The target is the head-tail connector protein from Pediococcus pentosaceus.

Target sequence: MTNYKLDDAKKEELVEMLRDSLRLPGDIDAKLLNMYVLSSVQYVLNSINDEQTFDAVVASDLFNFVVVDYATLLYSNRGGVNVPITDNIKSALLQLNSYGY

Starting nanobody, numbered sequentially along the chain: QVQLVESGGGLVQAGGSLRLSCAVSGRTSSDYSMGWFRQAPGKEREFVAGITGRRSYTYVADSAKGRFTISRDNAKNSVYLQMDSLKPEDTALYYCAATRSGLLTSILNPASYDYWGQGTQVTVSS

This is the structural model for those sequences.
């Protein structure tokens, strides 16, 4: 697990994006969505080879899309054993690894 | 069914600007994630910019970042690509496309799109 400290404002942005993607009203499942966002951030950052790029990665729109999609899959599979990631998520992770310039 | 009609293409000098429009009919554009793609002769179709449904989150390809802006106007049921600082390398047929996919990363992949426009030609002269 990475030790990267996600800014609280960024976390709240990702939670709101996830809530919108799931079409959930109000504060339904608020604690659960927060947990899935944080788990998804860890998953994405653990997939990045160069920790010196984390600030650039986290600032990107692509990072937001990958985190929210992975969290959407976690939410949709919360009763399942494994979370299958899509080819689109895999491709986006490869692209995020190029963000070190 | 959804129908997409692009307009705004044409011939422009390098450094110039164009605004492409994608008129959406049959359905409300905000029900879809929308993308702009381009294809130059002999090259693969490539992602340019995308905008998600409802909340209109955007992503612009690195080759166009800082130069192109995607937007949605719900009143006109249209999506736009503002293209500034155009280069000869931007010369291509530009397509508008729509997908109902709920996953945000789907906007990057042409295979995720169910509806395509006919394309509008952009030619940037040096």
């Amino acid at each position: 697990m990475t030790n990267y400290k996600l800014d609280d404002a960024k976390k709240e942005e990702l939670v709101e994006m996830l809530r919108d993607s799931l079409r959930l009203p109000g504060d339904i499942d608020a604690k659960l969505l927060n947990m899935y966002v944080l788990s998804s951030v860890q998953y994405v950052l653990n997939s990045i080879n160069d920790e010196q790029t984390f600030d650039a990665v986290v600032a990107s729109d692509l990072f937001n899309f990958v985190v929210v999609d992975y969290a959407t899959l976690l939410y949709s599979n919360r009763g399942g054993v494994n979370v299958p990631i899509t080819d689109n998520i895999k491709s986006a992770l490869l692209q995020l690894n190029s963000y070190g310039y | 069914q959804v129908q997409l009609v692009e307009s705004g293409g044409g011939l422009v000098q390098a450094g110039g600007s164009l605004r492409l429009s994608c008129a959406v009919s049959g359905r409300t554009s905000s029900d879809y994630s929308m993308g702009w793609f381009r294809q130059a002769p002999g090259k693969e179709r490539e992602f340019v910019a995308g905008i998600t449904g409802r909340r209109s989150y955007t992503y612009v390809a690195d080759s166009a970042k800082g130069r192109f802006t995607i937007s949605r106007d719900n009143a006109k049921n249209s999506v736009y690509l503002q293209m500034d600082s155009l280069k000869p390398e931007d010369t291509a047929l530009y397509y508008c496309a729509a997908t109902r996919s709920g996953l945000l990363t789907s906007i990057l992949n042409p295979a995720s799109y169910d509806y395509w426009g006919q394309g509008t030609q952009v030619t940037v002269s040096s």

All structures and outcomes here are computed predictions, and none has been confirmed by experiment.

## Trial 1: Y57→F

What does Y57→F do in the binder's CDR2?

Result: Computed binding goes down from the starting design, our initial reference. Tyrosine lies against target M17 and F65. Phenylalanine keeps M17 but trades F65 for E16 and D20, while binder Y59 loses its hydrogen bond to target Q95. The hydroxyl may help position the loop.

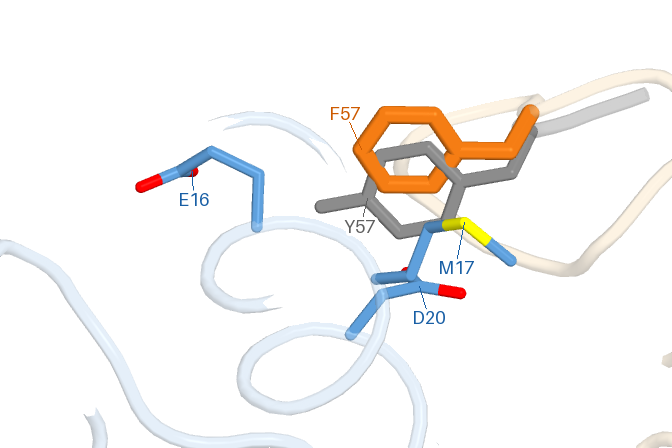
Y57→F near target E16, M17 and D20, with the old binder overlaid on the new pose (old side chain gray, new orange, target blue). Each close-up shows one of several predicted models, with close polar atoms joined by dashes; the discussion ignores those that don't recur across predictions.

## Trial 2: T52→D

How does T52→D, also in CDR2, fare?

Result: The variant is predicted to bind worse. Threonine touches target F65, whereas aspartate finds no lasting partner, and binder I107 also leaves F65. A charge probably suits this aromatic surface poorly.

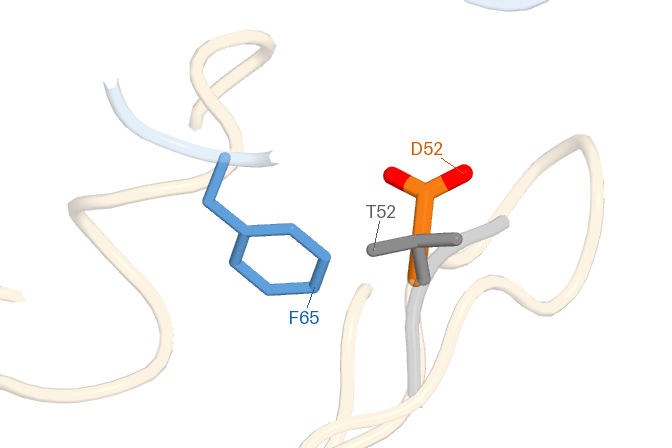
T52→D beside target F65.

## Trial 3: L103→H and L104→V

What happens when CDR3 takes L103→H and L104→V together?

Result: Predicted affinity falls sharply. In the reference, L103 rests on target D69 and T72, while L104 covers F65, V68 and D69. The variant yields no reliable pose, and this pair alone cannot tell us which change matters.

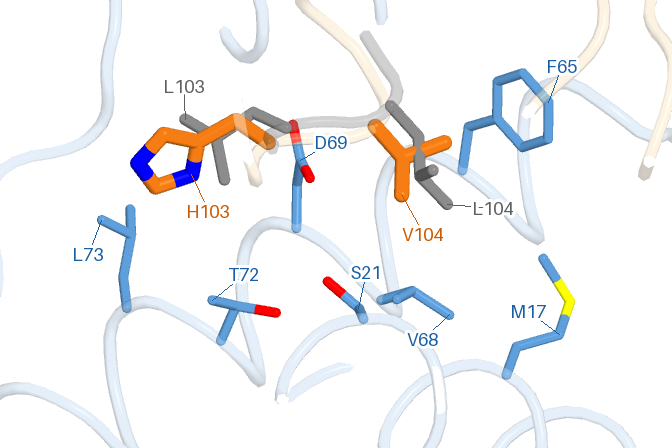
L103→H and L104→V with target M17, S21, F65, V68, D69, T72 and L73.

## Trial 4: T105→W

What is the effect of T105→W in CDR3?

Result: Computed binding drops steeply. Threonine fits among target F65, V66, D69 and N88, hydrogen bonding to D69 through both backbone and side chain. Tryptophan lacks the hydroxyl and is probably too bulky, though the model cannot place this variant with confidence.

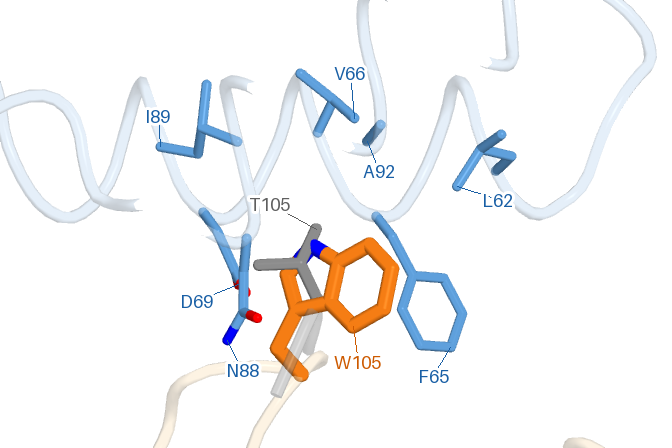
T105→W among target L62, F65, V66, D69, N88, I89 and A92.

## Trial 5: L104→V

How does L104→V behave on its own?

Result: It badly underperforms in silico, with no dependable pose. Leucine reaches target F65 and V68 while its backbone hydrogen bonds to D69. Valine is also hydrophobic, but is shorter and branches nearer the backbone, so shape seems to matter. This change could by itself account for trial 3.

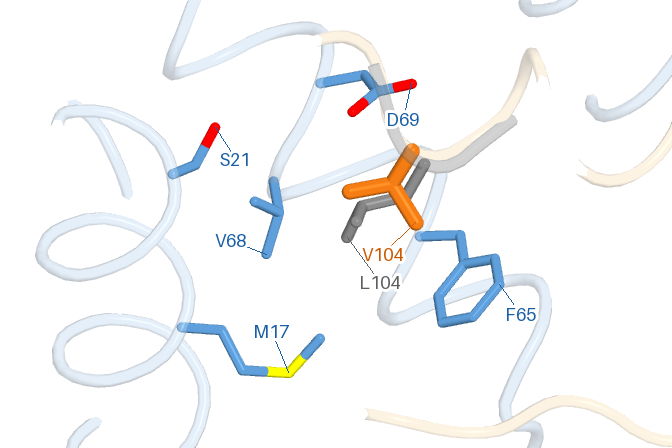
L104→V with target M17, S21, F65, V68 and D69.

## Trial 6: Y57→V

What about Y57→V in CDR2?

Result: The design is predicted to bind much worse. Valine still touches target F65 but no longer reaches M17, and binder Y59 again loses its bond to target Q95. A large ring seems better at spanning this surface.

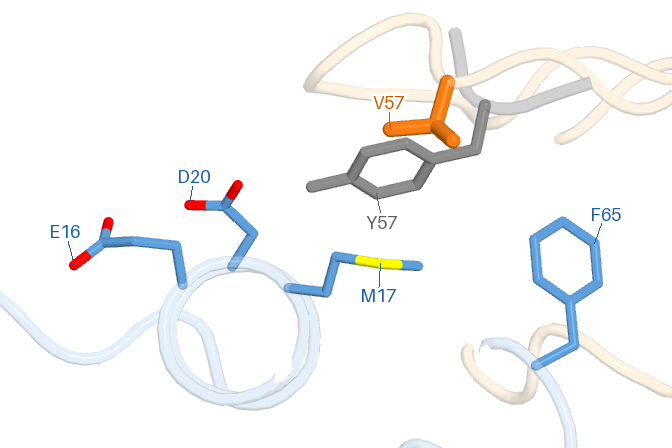
Y57→V near target E16, M17, D20 and F65.

## Trial 7: L108→G

Where does L108→G in CDR3 lead?

Result: Predicted affinity falls a long way. Leucine meets target L62, a hydrophobic pairing that glycine cannot supply, and binder T52 comes away from target F65. Glycine may also loosen the loop.

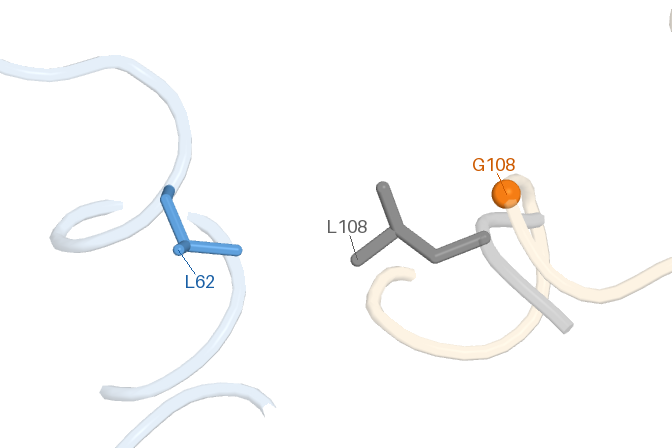
L108→G beside target L62.

## Trial 8: L103→K

What does the CDR3 change L103→K bring?

Result: Computed binding goes down sharply. Lysine might seem a natural partner for target D69, but no trustworthy pose emerges. Leucine's nonpolar fit against D69 and T72 may count for more than opposite charges.

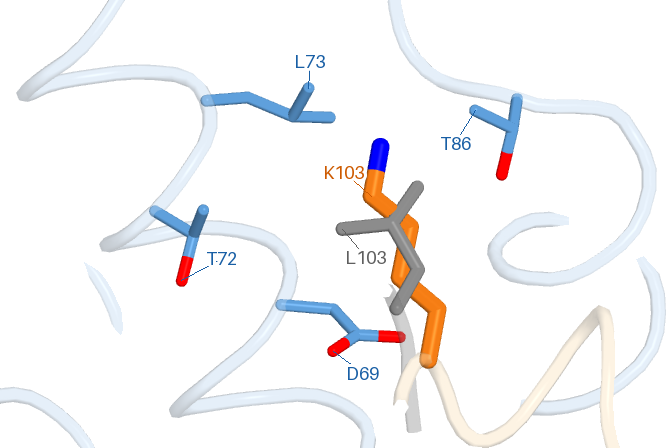
L103→K, overlaid on the reference pose, with target D69, T72, L73 and T86.

## Trial 9: R54→F

How does CDR2 respond to R54→F?

Result: Predicted affinity is about unchanged, and the reference stays. Arginine forms a salt bridge and a hydrogen bond with target D20, but sits near the similarly charged target R23. Phenylalanine simply leans on both, so lost attraction and relieved repulsion may cancel.

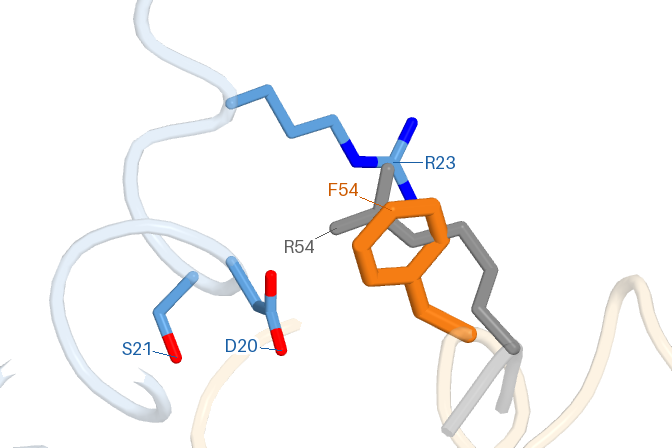
R54→F near target D20, S21 and R23.

## Trial 10: L104→D

What follows from L104→D in CDR3?

Result: The variant is predicted to bind far worse, and its pose is uncertain. Aspartate would put a negative charge where leucine covers target F65 and V68, close to the acidic D69. Like valine, it also lacks leucine's reach.

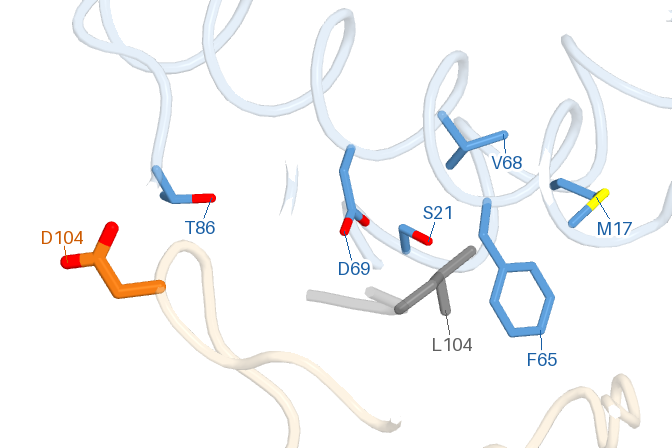
L104→D, overlaid on the reference pose, with target M17, S21, F65, V68, D69 and T86.

## Trial 11: S56→G and G102→R

What do S56→G in CDR2 and G102→R in CDR3 do together?

Result: The pair outperforms the reference in silico and replaces it. Position 56 has no stable target contact before or after. R102 newly lies against target R23 despite their matching charges, while binder R54 loses its hydrogen bond to target D20. Added packing or a more flexible CDR2 could be responsible, but neither change is tested alone.

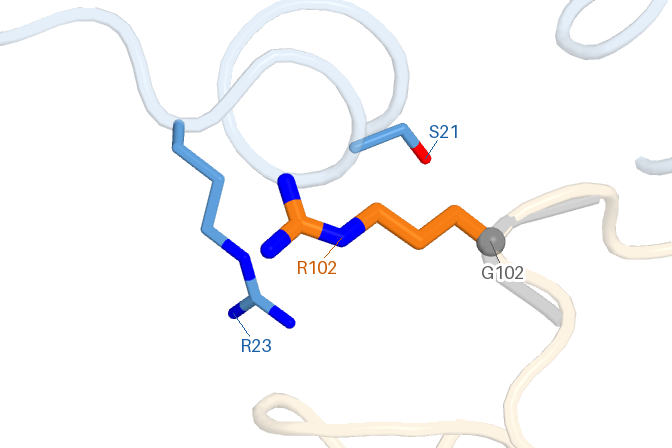
G102→R near target S21 and R23.

## Trial 12: R54→G

With G56 and R102 in place, what does R54→G do?

Result: Computed binding goes up, making this the new reference. R54 presses against target R23, whereas glycine only grazes D20 and R23. The backbone of binder R55 gains a hydrogen bond to target D20. Removing a positive charge may help now that R102 is also near R23, and glycine may let the loop settle.

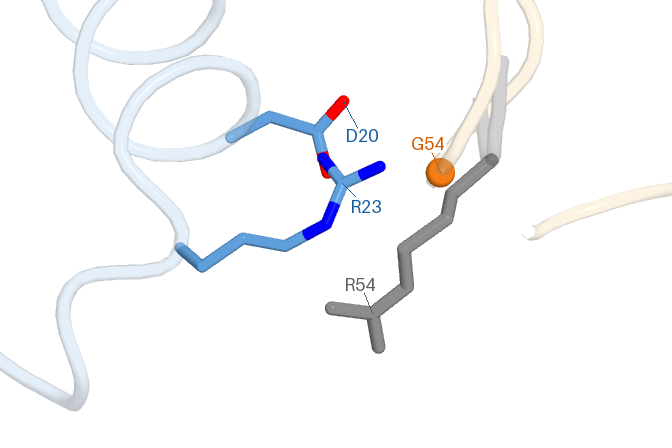
R54→G beside target D20 and R23.

## Trial 13: L103→P

How does L103→P play out in CDR3?

Result: Predicted affinity falls steeply. Proline loses target T72 and only brushes D69, and binder S112 loses its hydrogen bond to target N88. As with lysine, giving up leucine's shape appears costly.

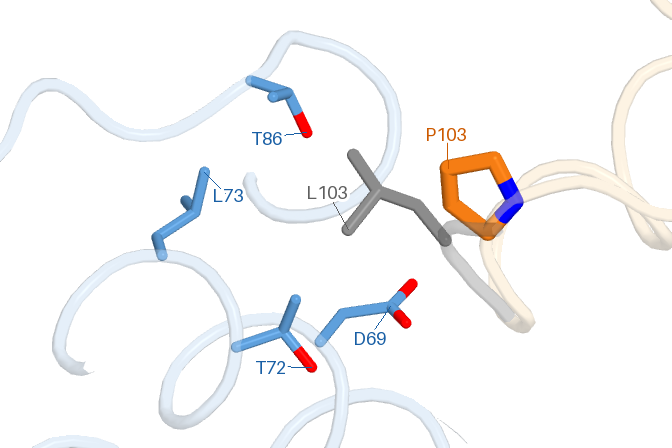
L103→P with target D69, T72, L73 and T86.

## Trial 14: G54→D and Y57→A

What comes of combining G54→D and Y57→A in CDR2?

Result: The combination underperforms in silico by a wide margin. D54 gains a salt bridge to target R23, but A57 gives up tyrosine's contacts with target M17 and D20, and binder R55 loses its backbone bond to D20. Trial 6 makes the missing ring a likely cause, though the two effects cannot be separated.

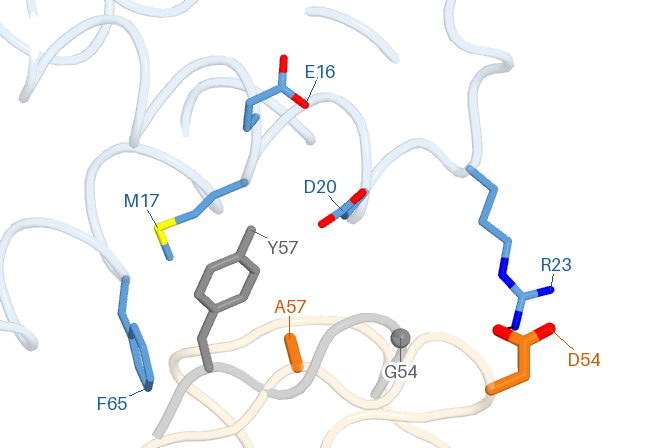
G54→D and Y57→A with target E16, M17, D20, R23 and F65.

## Trial 15: R55→S

What difference does R55→S make in CDR2?

Result: Computed binding goes down. Serine still touches and hydrogen bonds to target D20, but arginine's salt bridge to E16 disappears. This acidic patch seems to prefer a long, positive side chain.

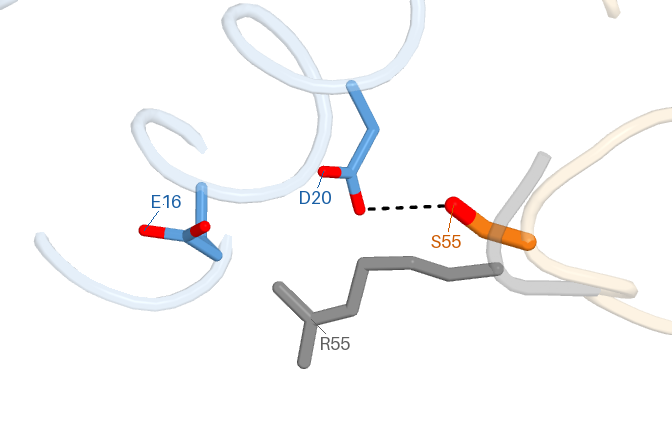
R55→S near target E16 and D20.

## Trial 16: R55→S and I107→M

What if R55→S comes with I107→M in CDR3?

Result: The design is predicted to bind much worse. S55 again lacks the bridge to target E16. Methionine touches target F65 as isoleucine does, but binder T52 leaves F65 and binder Y59 leaves target L62. The drop exceeds that for R55→S alone, suggesting that isoleucine's shape supports the surrounding packing.

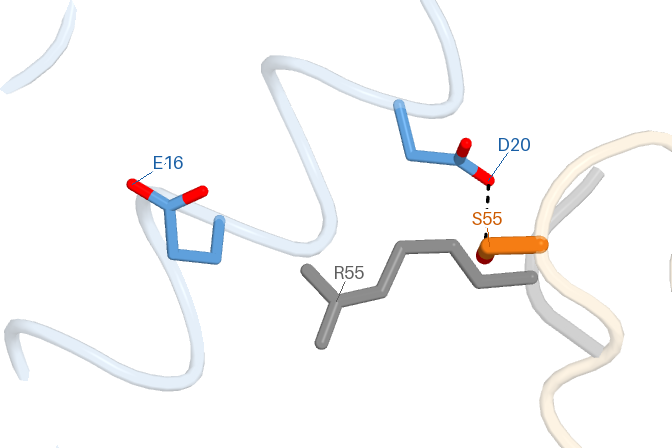
R55→S, from this pair, with target E16 and D20.

## Trial 17: R55→S and S106→A

How does R55→S fare alongside S106→A in CDR3?

Result: Predicted affinity falls, much as with R55→S alone. S55 bonds to target D20 but misses E16. S106 only skims target D69 and N88, and alanine skims just N88, so that change has no clear effect of its own.

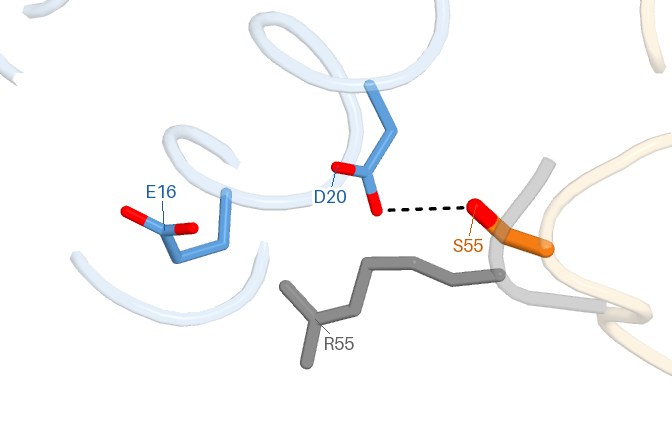
R55→S, from this pair, beside target E16 and D20.

## Trial 18: T58→I and I107→F

What is the outcome of T58→I in CDR2 with I107→F in CDR3?

Result: Computed binding drops sharply. Position 58 hardly meets target D61 and F65 in either form, and F107 keeps isoleucine's contact with F65. However, binder T52 loses F65, and binder R55 loses its bonds to target E16 and D20. The larger ring may displace CDR2, but neither change is isolated.

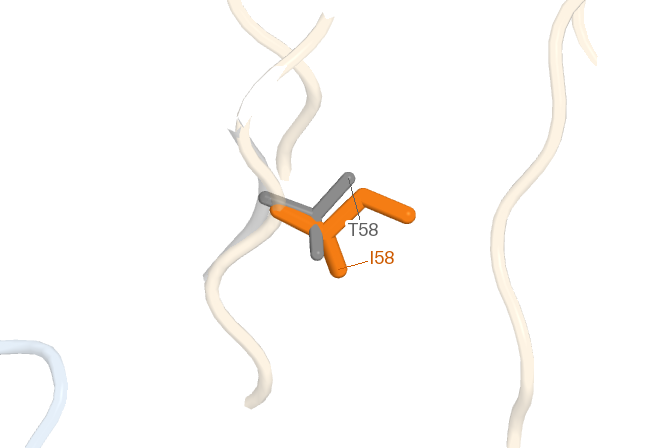
T58→I, with no target residue close enough to be drawn.

## What this target wants

The best design comes from trial 12. It carries R54→G, S56→G and G102→R, has a confidently modelled interface, and is predicted to bind better than the start.

Final sequence: QVQLVESGGGLVQAGGSLRLSCAVSGRTSSDYSMGWFRQAPGKEREFVAGITGGRGYTYVADSAKGRFTISRDNAKNSVYLQMDSLKPEDTALYYCAATRSRLLTSILNPASYDYWGQGTQVTVSS

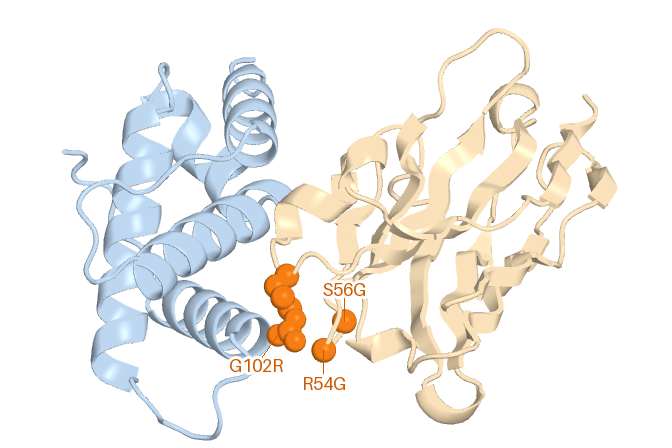
The final complex, with the target pale blue, the binder pale orange and the changed side chains as orange spheres.

The predictions favor closely fitted packing around target F65 and D69. In the binder's CDR3, that means leucines at 103 and 104, a small hydrogen-bonding threonine at 105 and isoleucine at 107. Leucine is also preferred to glycine at 108, although its target contact does not persist in the final model. Binder N109 and S112, never varied, hydrogen bond to target N88.

In CDR2, the predictions favor uncharged T52 against target F65, positive R55 facing E16 and D20, and a tyrosine at 57 that reaches M17. Binder Y59, also untested, links target D61, L62, F65 and Q95. Near target R23, the preferred arrangement is glycine at binder position 54, together with G56 and R102.

The changes to avoid, by these predictions, are charges at 52, 103 or 104, bulk at 105, and shorter side chains at 55, 57, 104 or 108. Even swapping one hydrophobic residue for another can be costly where the fit is close.